The target is D,D-heptose 1,7-bisphosphate phosphatase. The site is a patch of helices and loops where several arginines lie among prolines, valines and aromatic side chains.

Target sequence: MLTPCRDDVKLSAPLHLPDLPGDAPWDGRIAYLDRDGVIIEGSENYVNSVDEVVLLHDSAKCVGDLRRAGYRICIVTNQSPINRGIWTSSNLSMIHDRMRQLLLQEDSDAHLDLVLHSPYAPWEGAWARKPFPGMLEAGRQLLDAASSDPSMDGQTIQFGDEWTSRPDESASVMVGDRGVDMSAAVRFGVRGVLCDSDRGISEVMGEILGDSD

The starting minibinder, 67 residues long: MITLEEVLKKYGLEDIKLDSSFKLSKIDKIGDEITYYFENDDYTVEIIAFKRDGKNEALIYIDEKIQ

In silico complex, binder last:
Amino acid sequence: MLTPCRDDVKLSAPLHLPDLPGDAPWDGRIAYLDRDGVIIEGSENYVNSVDEVVLLHDSAKCVGDLRRAGYRICIVTNQSPINRGIWTSSNLSMIHDRMRQLLLQEDSDAHLDLVLHSPYAPWEGAWARKPFPGMLEAGRQLLDAASSDPSMDGQTIQFGDEWTSRPDESASVMVGDRGVDMSAAVRFGVRGVLCDSDRGISEVMGEILGDSD
Amino acid sequence: MITLEEVLKKYGLEDIKLDSSFKLSKIDKIGDEITYYFENDDYTVEIIAFKRDGKNEALIYIDEKIQ
Repeated sequence: MLTPCRDDVKLSAPLHLPDLPGDAPWDGRIAYLDRDGVIIEGSENYVNSVDEVVLLHDSAKCVGDLRRAGYRICIVTNQSPINRGIWTSSNLSMIHDRMRQLLLQEDSDAHLDLVLHSPYAPWEGAWARKPFPGMLEAGRQLLDAASSDPSMDGQTIQFGDEWTSRPDESASVMVGDRGVDMSAAVRFGVRGVLCDSDRGISEVMGEILGDSD
Repeated sequence: MITLEEVLKKYGLEDIKLDSSFKLSKIDKIGDEITYYFENDDYTVEIIAFKRDGKNEALIYIDEKIQ
């Protein structure tokens, strides 16, 4: 099985979630977010290094606002440069460390609860690669499991038809800037919100939270 | 403009027969991957084009719209 990946750890490695703002218990809502064109500037030539990480307008405030509203944050990003041999998973981990740093510098509540990527090239047929929903499936199960037991002892992550105990995602959301993000949302059964690549998530926060701007 | 028939022919997918009701709605590019999105009232068609070993290849996904 070509599974989704976490940075530098196995998929079921321990996962310690930061407290949500306001000390309310988590109600199970997840904001599944694409990375490029949603949180950081994307590039047709990939984001290739830490120096290329640039937050889109108000990204940190938006992530913080989602967490203050009770969502946990799950980044779901296709990163085929890894399996295309352009750069390594270690490089991706450094890019994501820089992204976390920039977010928290601007908003102390802007934690990324989980970051998932697909390293697969399109020809590998991976369920983990958008437009398929494998990263969203993993994100739900990992966040639910870690909320109960951060050690993840005995946790098995299931995909596709093997996963039969699916929670209701009607209060969750997927945000992306490309068609594969919306296709993944439809296949997963979560509301999809499309943003403009140049403006990112800040453009659509009213649509996500139910406030019209 | 770019038609579904032209894209299917470009990537060797001529055996897939889809009618002329499909219109291009979006093109996404990253690296050497190009994704074409076509739609009509009932369906979306995603054609994910890439290079492998110097050859152009593509995958096609057809999905019913859910309203």

Every effect below is judged from computed structures and interfaces, and none has been confirmed by experiment.

The binder meets the site with four strands and their loops. Its acidic D32, E33, E46 and D63 pair with target arginines, while its F50 and Y61 cover the target's proline-aromatic pairs, P122/W123 and P131/F132. Each mutant is compared with the parent sequence, meaning the best design so far.

The D28→K/I30→K/D63→T mutant is expected to bind far more weakly than the parent sequence. In the parent, D28 lies against target R178 and hydrogen-bonds to the G179 backbone, I30 rests on target Y46, and D63 pairs with target R187. The mutant cannot be placed reliably. Adding lysines near R178 may cause repulsion, though no single mutation can be blamed.

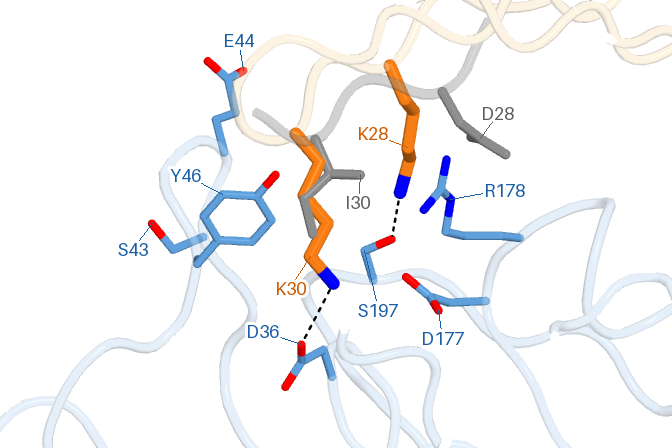
I30→K and D28→K near target E44, Y46 and R178, with old side chains in gray, new ones in orange and target residues in blue. Throughout, dashed lines are the polar contacts of just the one model drawn; the discussion ignores those that don't recur across predictions.

Grafting E46→K onto the parent sequence is predicted to loosen its grip drastically. E46, on strand 3, hydrogen-bonds to target S183 and forms a salt bridge with R187. With lysine there, no convincing complex emerges, probably because like charges now face each other.

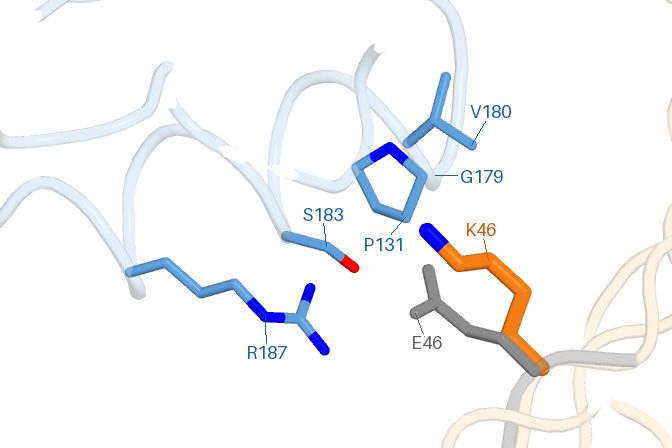
E46→K overlaid on the parent's pose, beside target V180, S183 and R187.

There is reason to expect that I48→V leaves binding about the same. The shorter strand 3 side chain gives up target P131 and only grazes P122, while binder K26 trades its contact with target R178 for a hydrogen bond to the D177 backbone. The isoleucine's reach to P131 seems dispensable, but the mutation is not kept.

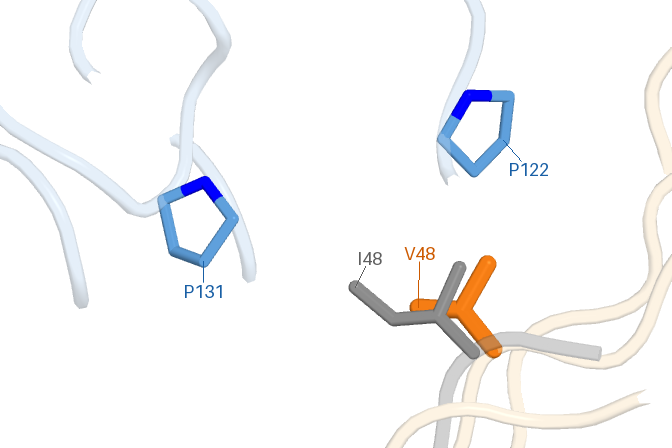
I48→V with target P122 and P131.

The I30→V mutant is predicted to bind on par with the parent sequence. Valine on strand 1 still sits against target Y46 and also meets R178, so either branched hydrophobic residue appears to serve. I30 stays.

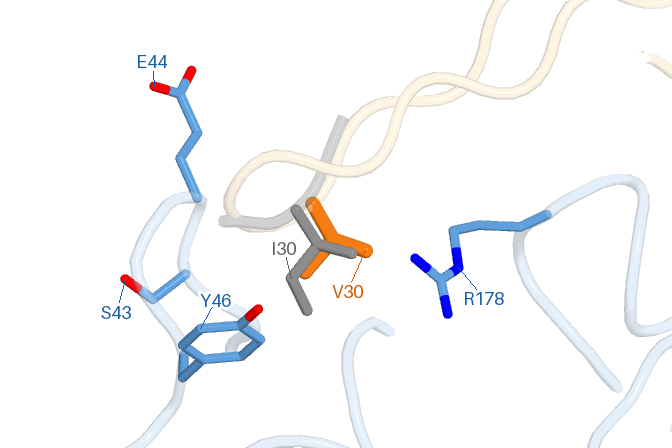
I30→V with target E44, Y46 and R178.

Putting D28→A/F50→S/L59→F into the parent sequence weakens its modelled grip severely. Beforehand, D28 engages target R178 and G179, F50 covers P122 and W123, and L59 on strand 4 just brushes P122. Afterwards there is no dependable binding mode. Replacing an aromatic ring with small, polar serine is a plausible cause, although the other mutations may contribute.

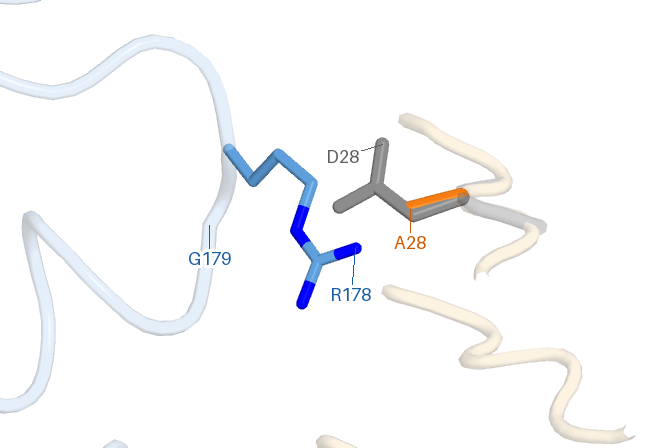
D28→A overlaid on the parent's pose, beside target R178 and G179.

There is reason to expect that K29→R/K51→Q/D63→T makes binding much stronger. On strand 1, K29 hardly reaches target E44, whereas R29 hydrogen-bonds through its backbone to target R178. Position 51 remains peripheral. On strand 4, T63 replaces the salt bridge to target R187 with a hydrogen bond and nestles against S183 and V186, which suits threonine's methyl group.

Elsewhere, the binder's I62 backbone bonds to R187 and its Y37 settles against V180, while K26 and I48 lose their packing and D28 its hydrogen bond. Credit belongs to the whole set, particularly as D63→T also appeared in the poorly rated lysine mutant. All three mutations are carried into the new parent sequence.

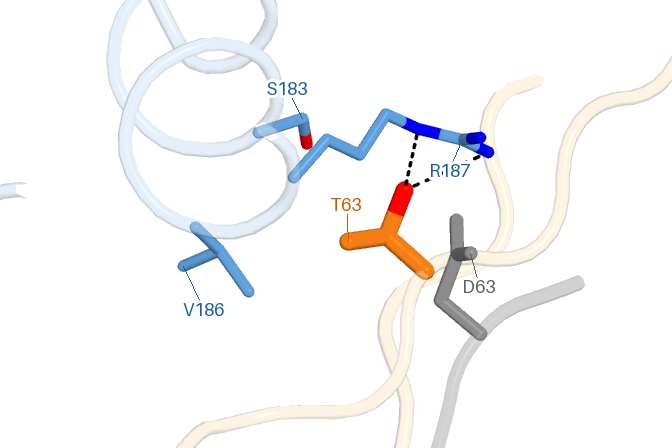
D63→T with target S183, V186 and R187.

The I30→D/R52→F/E64→W mutant is predicted to bind far more weakly than this new parent. I30 had been lying against target E44 and Y46, R52 against W123, and E64 at the fringe of V186. The mutant's placement is uncertain. An aspartate would fit poorly between an aromatic ring and another acid, but its effect is not isolated.

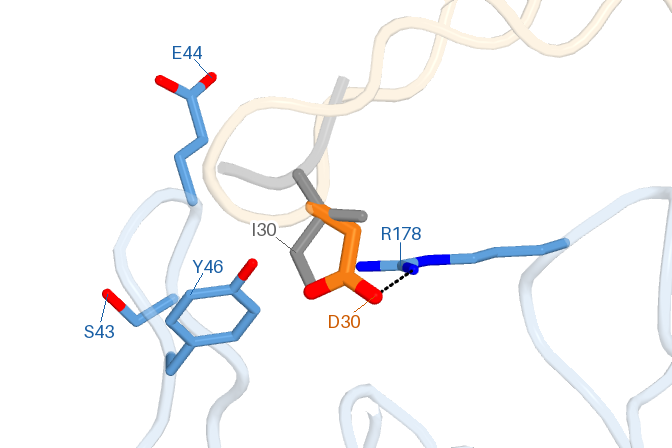
I30→D with target E44, Y46 and R178.

Grafting D32→E/E33→H/T44→I onto the parent sequence is expected to loosen its grip sharply. Loop residue D32 pairs with target R84, and E33 on strand 2 bridges R84 and R129 while touching P122. T44 scarcely meets target S183. No trustworthy complex results, plausibly because the acidic pair is disrupted.

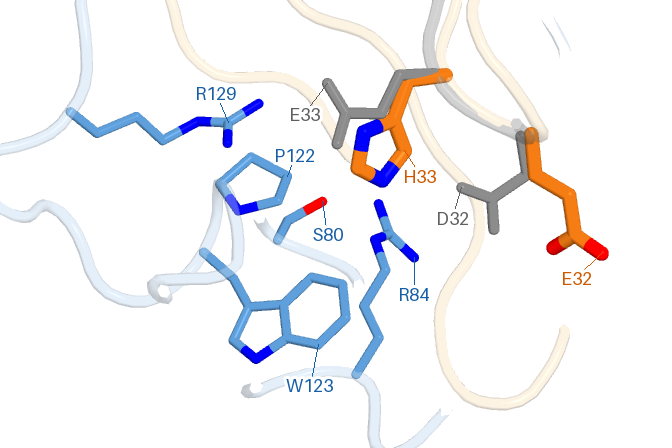
E33→H and D32→E overlaid on the parent's pose, near target R84, P122 and R129.

Y37→E can be expected to make binding neither stronger nor weaker. This strand 2 glutamate keeps the tyrosine's packing and hydrogen bond at target G179 but lets go of V180. Binder D28 gains a salt bridge to target R178 as R29 loses its bond there, so the changes may cancel. Y37 stays.

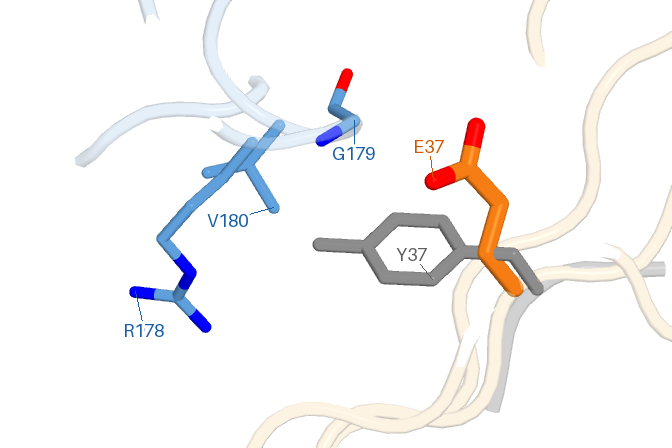
Y37→E with target R178, G179 and V180.

The E33→R mutant is predicted to show much weaker binding than the parent sequence. It puts a positive charge where glutamate paired with target R84 and R129, and the binder no longer docks convincingly. As a lone mutation, it is the clearest sign that this spot prefers an acid.

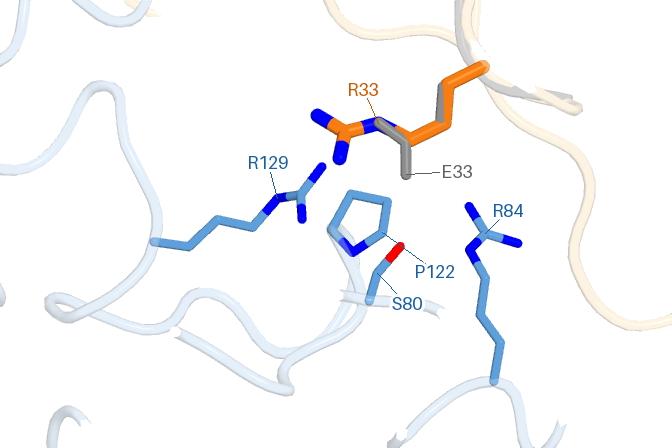
E33→R overlaid on the parent's pose, near target R84, P122 and R129.

Adding T44→H/R52→L/I62→Y to the parent sequence greatly loosens its predicted grip. Position 44 loses its faint contact with target S183, yet L52 still leans on W123 and Y62 keeps the backbone bond to R187. These contacts do not explain so large a drop.

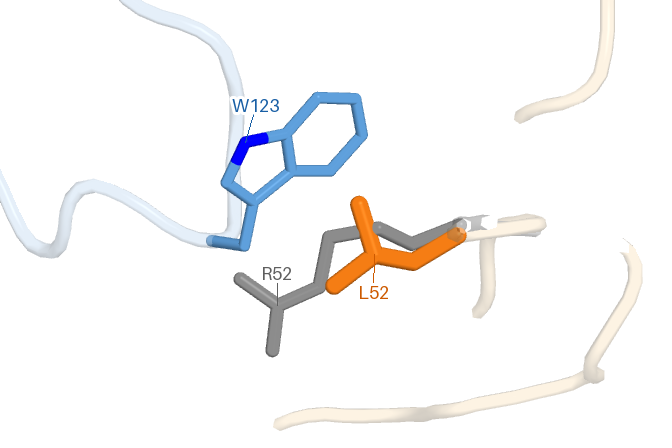
R52→L with target W123.

There is reason to expect that E33→I/Q51→R/R52→L makes binding far weaker. In the parent, R52 lies on target W123 and Q51 skims it, but the mutant gives no reliable arrangement to inspect. Isoleucine cannot replace E33's salt bridges to R84 and R129, which is a likely contributor.

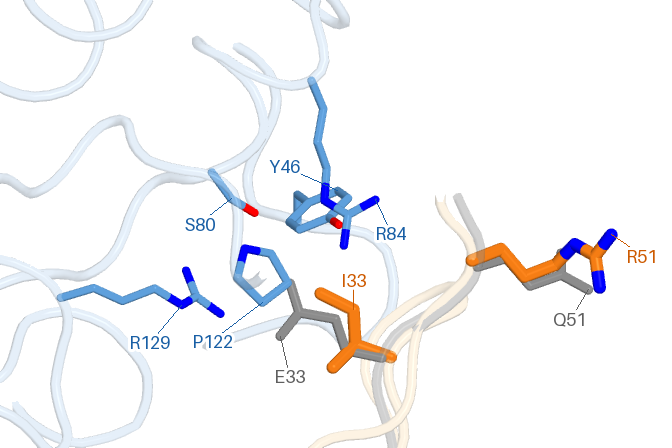
E33→I and Q51→R overlaid on the parent's pose, near target R84, P122 and R129.

The E33→Y/E64→S/I66→L mutant is expected to bind much more weakly than the parent sequence. Its position on the target is unresolved. Tyrosine removes the charge facing R84 and R129, as every other replacement of E33 did. The remaining mutations could matter too, since I66 had rested on target V186 with E64 close by.

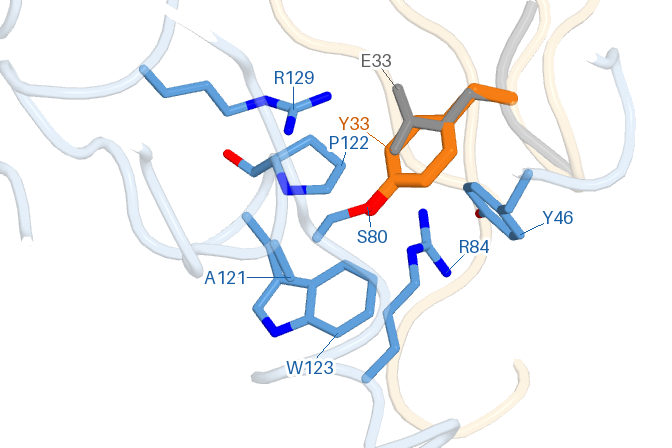
E33→Y overlaid on the parent's pose, near target R84, P122, W123 and R129.

Grafting R29→K/E46→T/Y61→E onto the parent sequence is predicted to cost it much of its grip. K29 lacks the backbone bond to target R178, and T46 gives up the glutamate's contact with P131 and hydrogen bond to S183. On strand 4, E61 keeps target P131 but leaves F132 and pairs with R187, which loses its bonds to binder I62 and T63. A new salt bridge apparently cannot offset these combined losses.

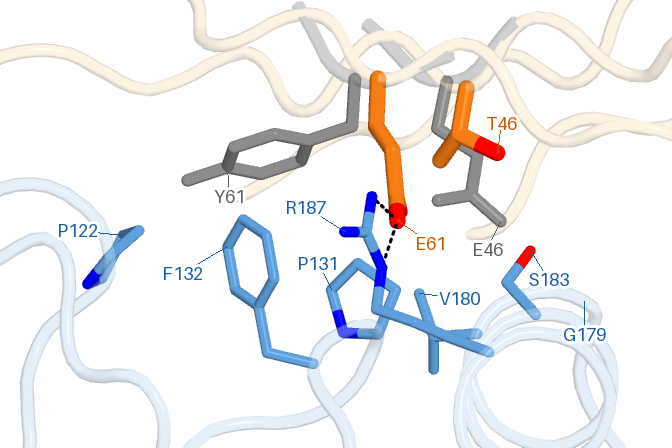
Y61→E and E46→T with target P131, F132, S183 and R187.

There is reason to expect that D28→Y makes binding stronger. The parent's aspartate only lies against target R178, whereas tyrosine spans R178 and G179 and hydrogen-bonds to the G179 backbone. A flat ring probably suits the exposed backbone around a glycine. Binder R29, E46 and L59 gain contacts with target E44, V180 and P122 respectively, although Y37 leaves V180 and E46 leaves P131. This mutation is kept.

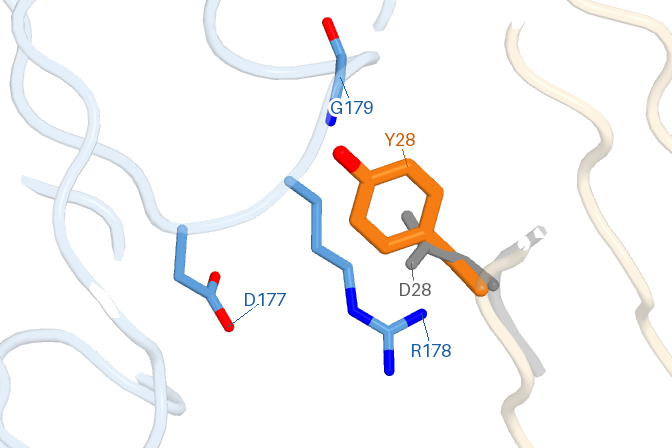
D28→Y with target D177, R178 and G179.

The best design overall is therefore D28→Y/K29→R/K51→Q/D63→T, with a confidently modelled interface and far stronger predicted binding than the start.

Final sequence: MITLEEVLKKYGLEDIKLDSSFKLSKIYRIGDEITYYFENDDYTVEIIAFQRDGKNEALIYITEKIQ

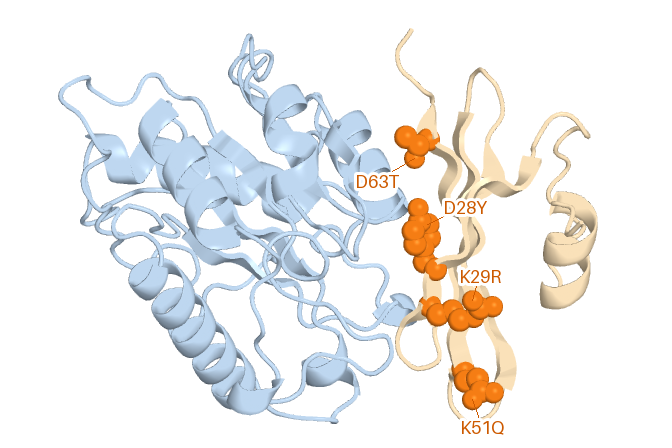
The whole final complex, with the target in pale blue, the binder in pale orange and side chains that differ from the start as orange spheres.

For this target, the predictions favor acids at binder positions 32 and 33, facing R84 and R129, and glutamate at 46, hydrogen-bonding to V180 and S183. Along strand 1 and its loop they favor tyrosine at 28 over R178 and G179, isoleucine or valine at 30 against Y46, and backbone bonds from R29 and G31 to target R178 and E44. Aromatic F50 and Y61 cover the proline-aromatic pairs, R52 leans on W123, and a small polar T63 fits beside V186 and R187, though these choices were tested only in combination. Valine at 48 and glutamate at 37 are tolerated. The main things to avoid are a positive charge at 33 or 46 and, on the less direct evidence of combined mutations, a neutral residue at 33, a charge at 30, or losing the rings at 50 and 61.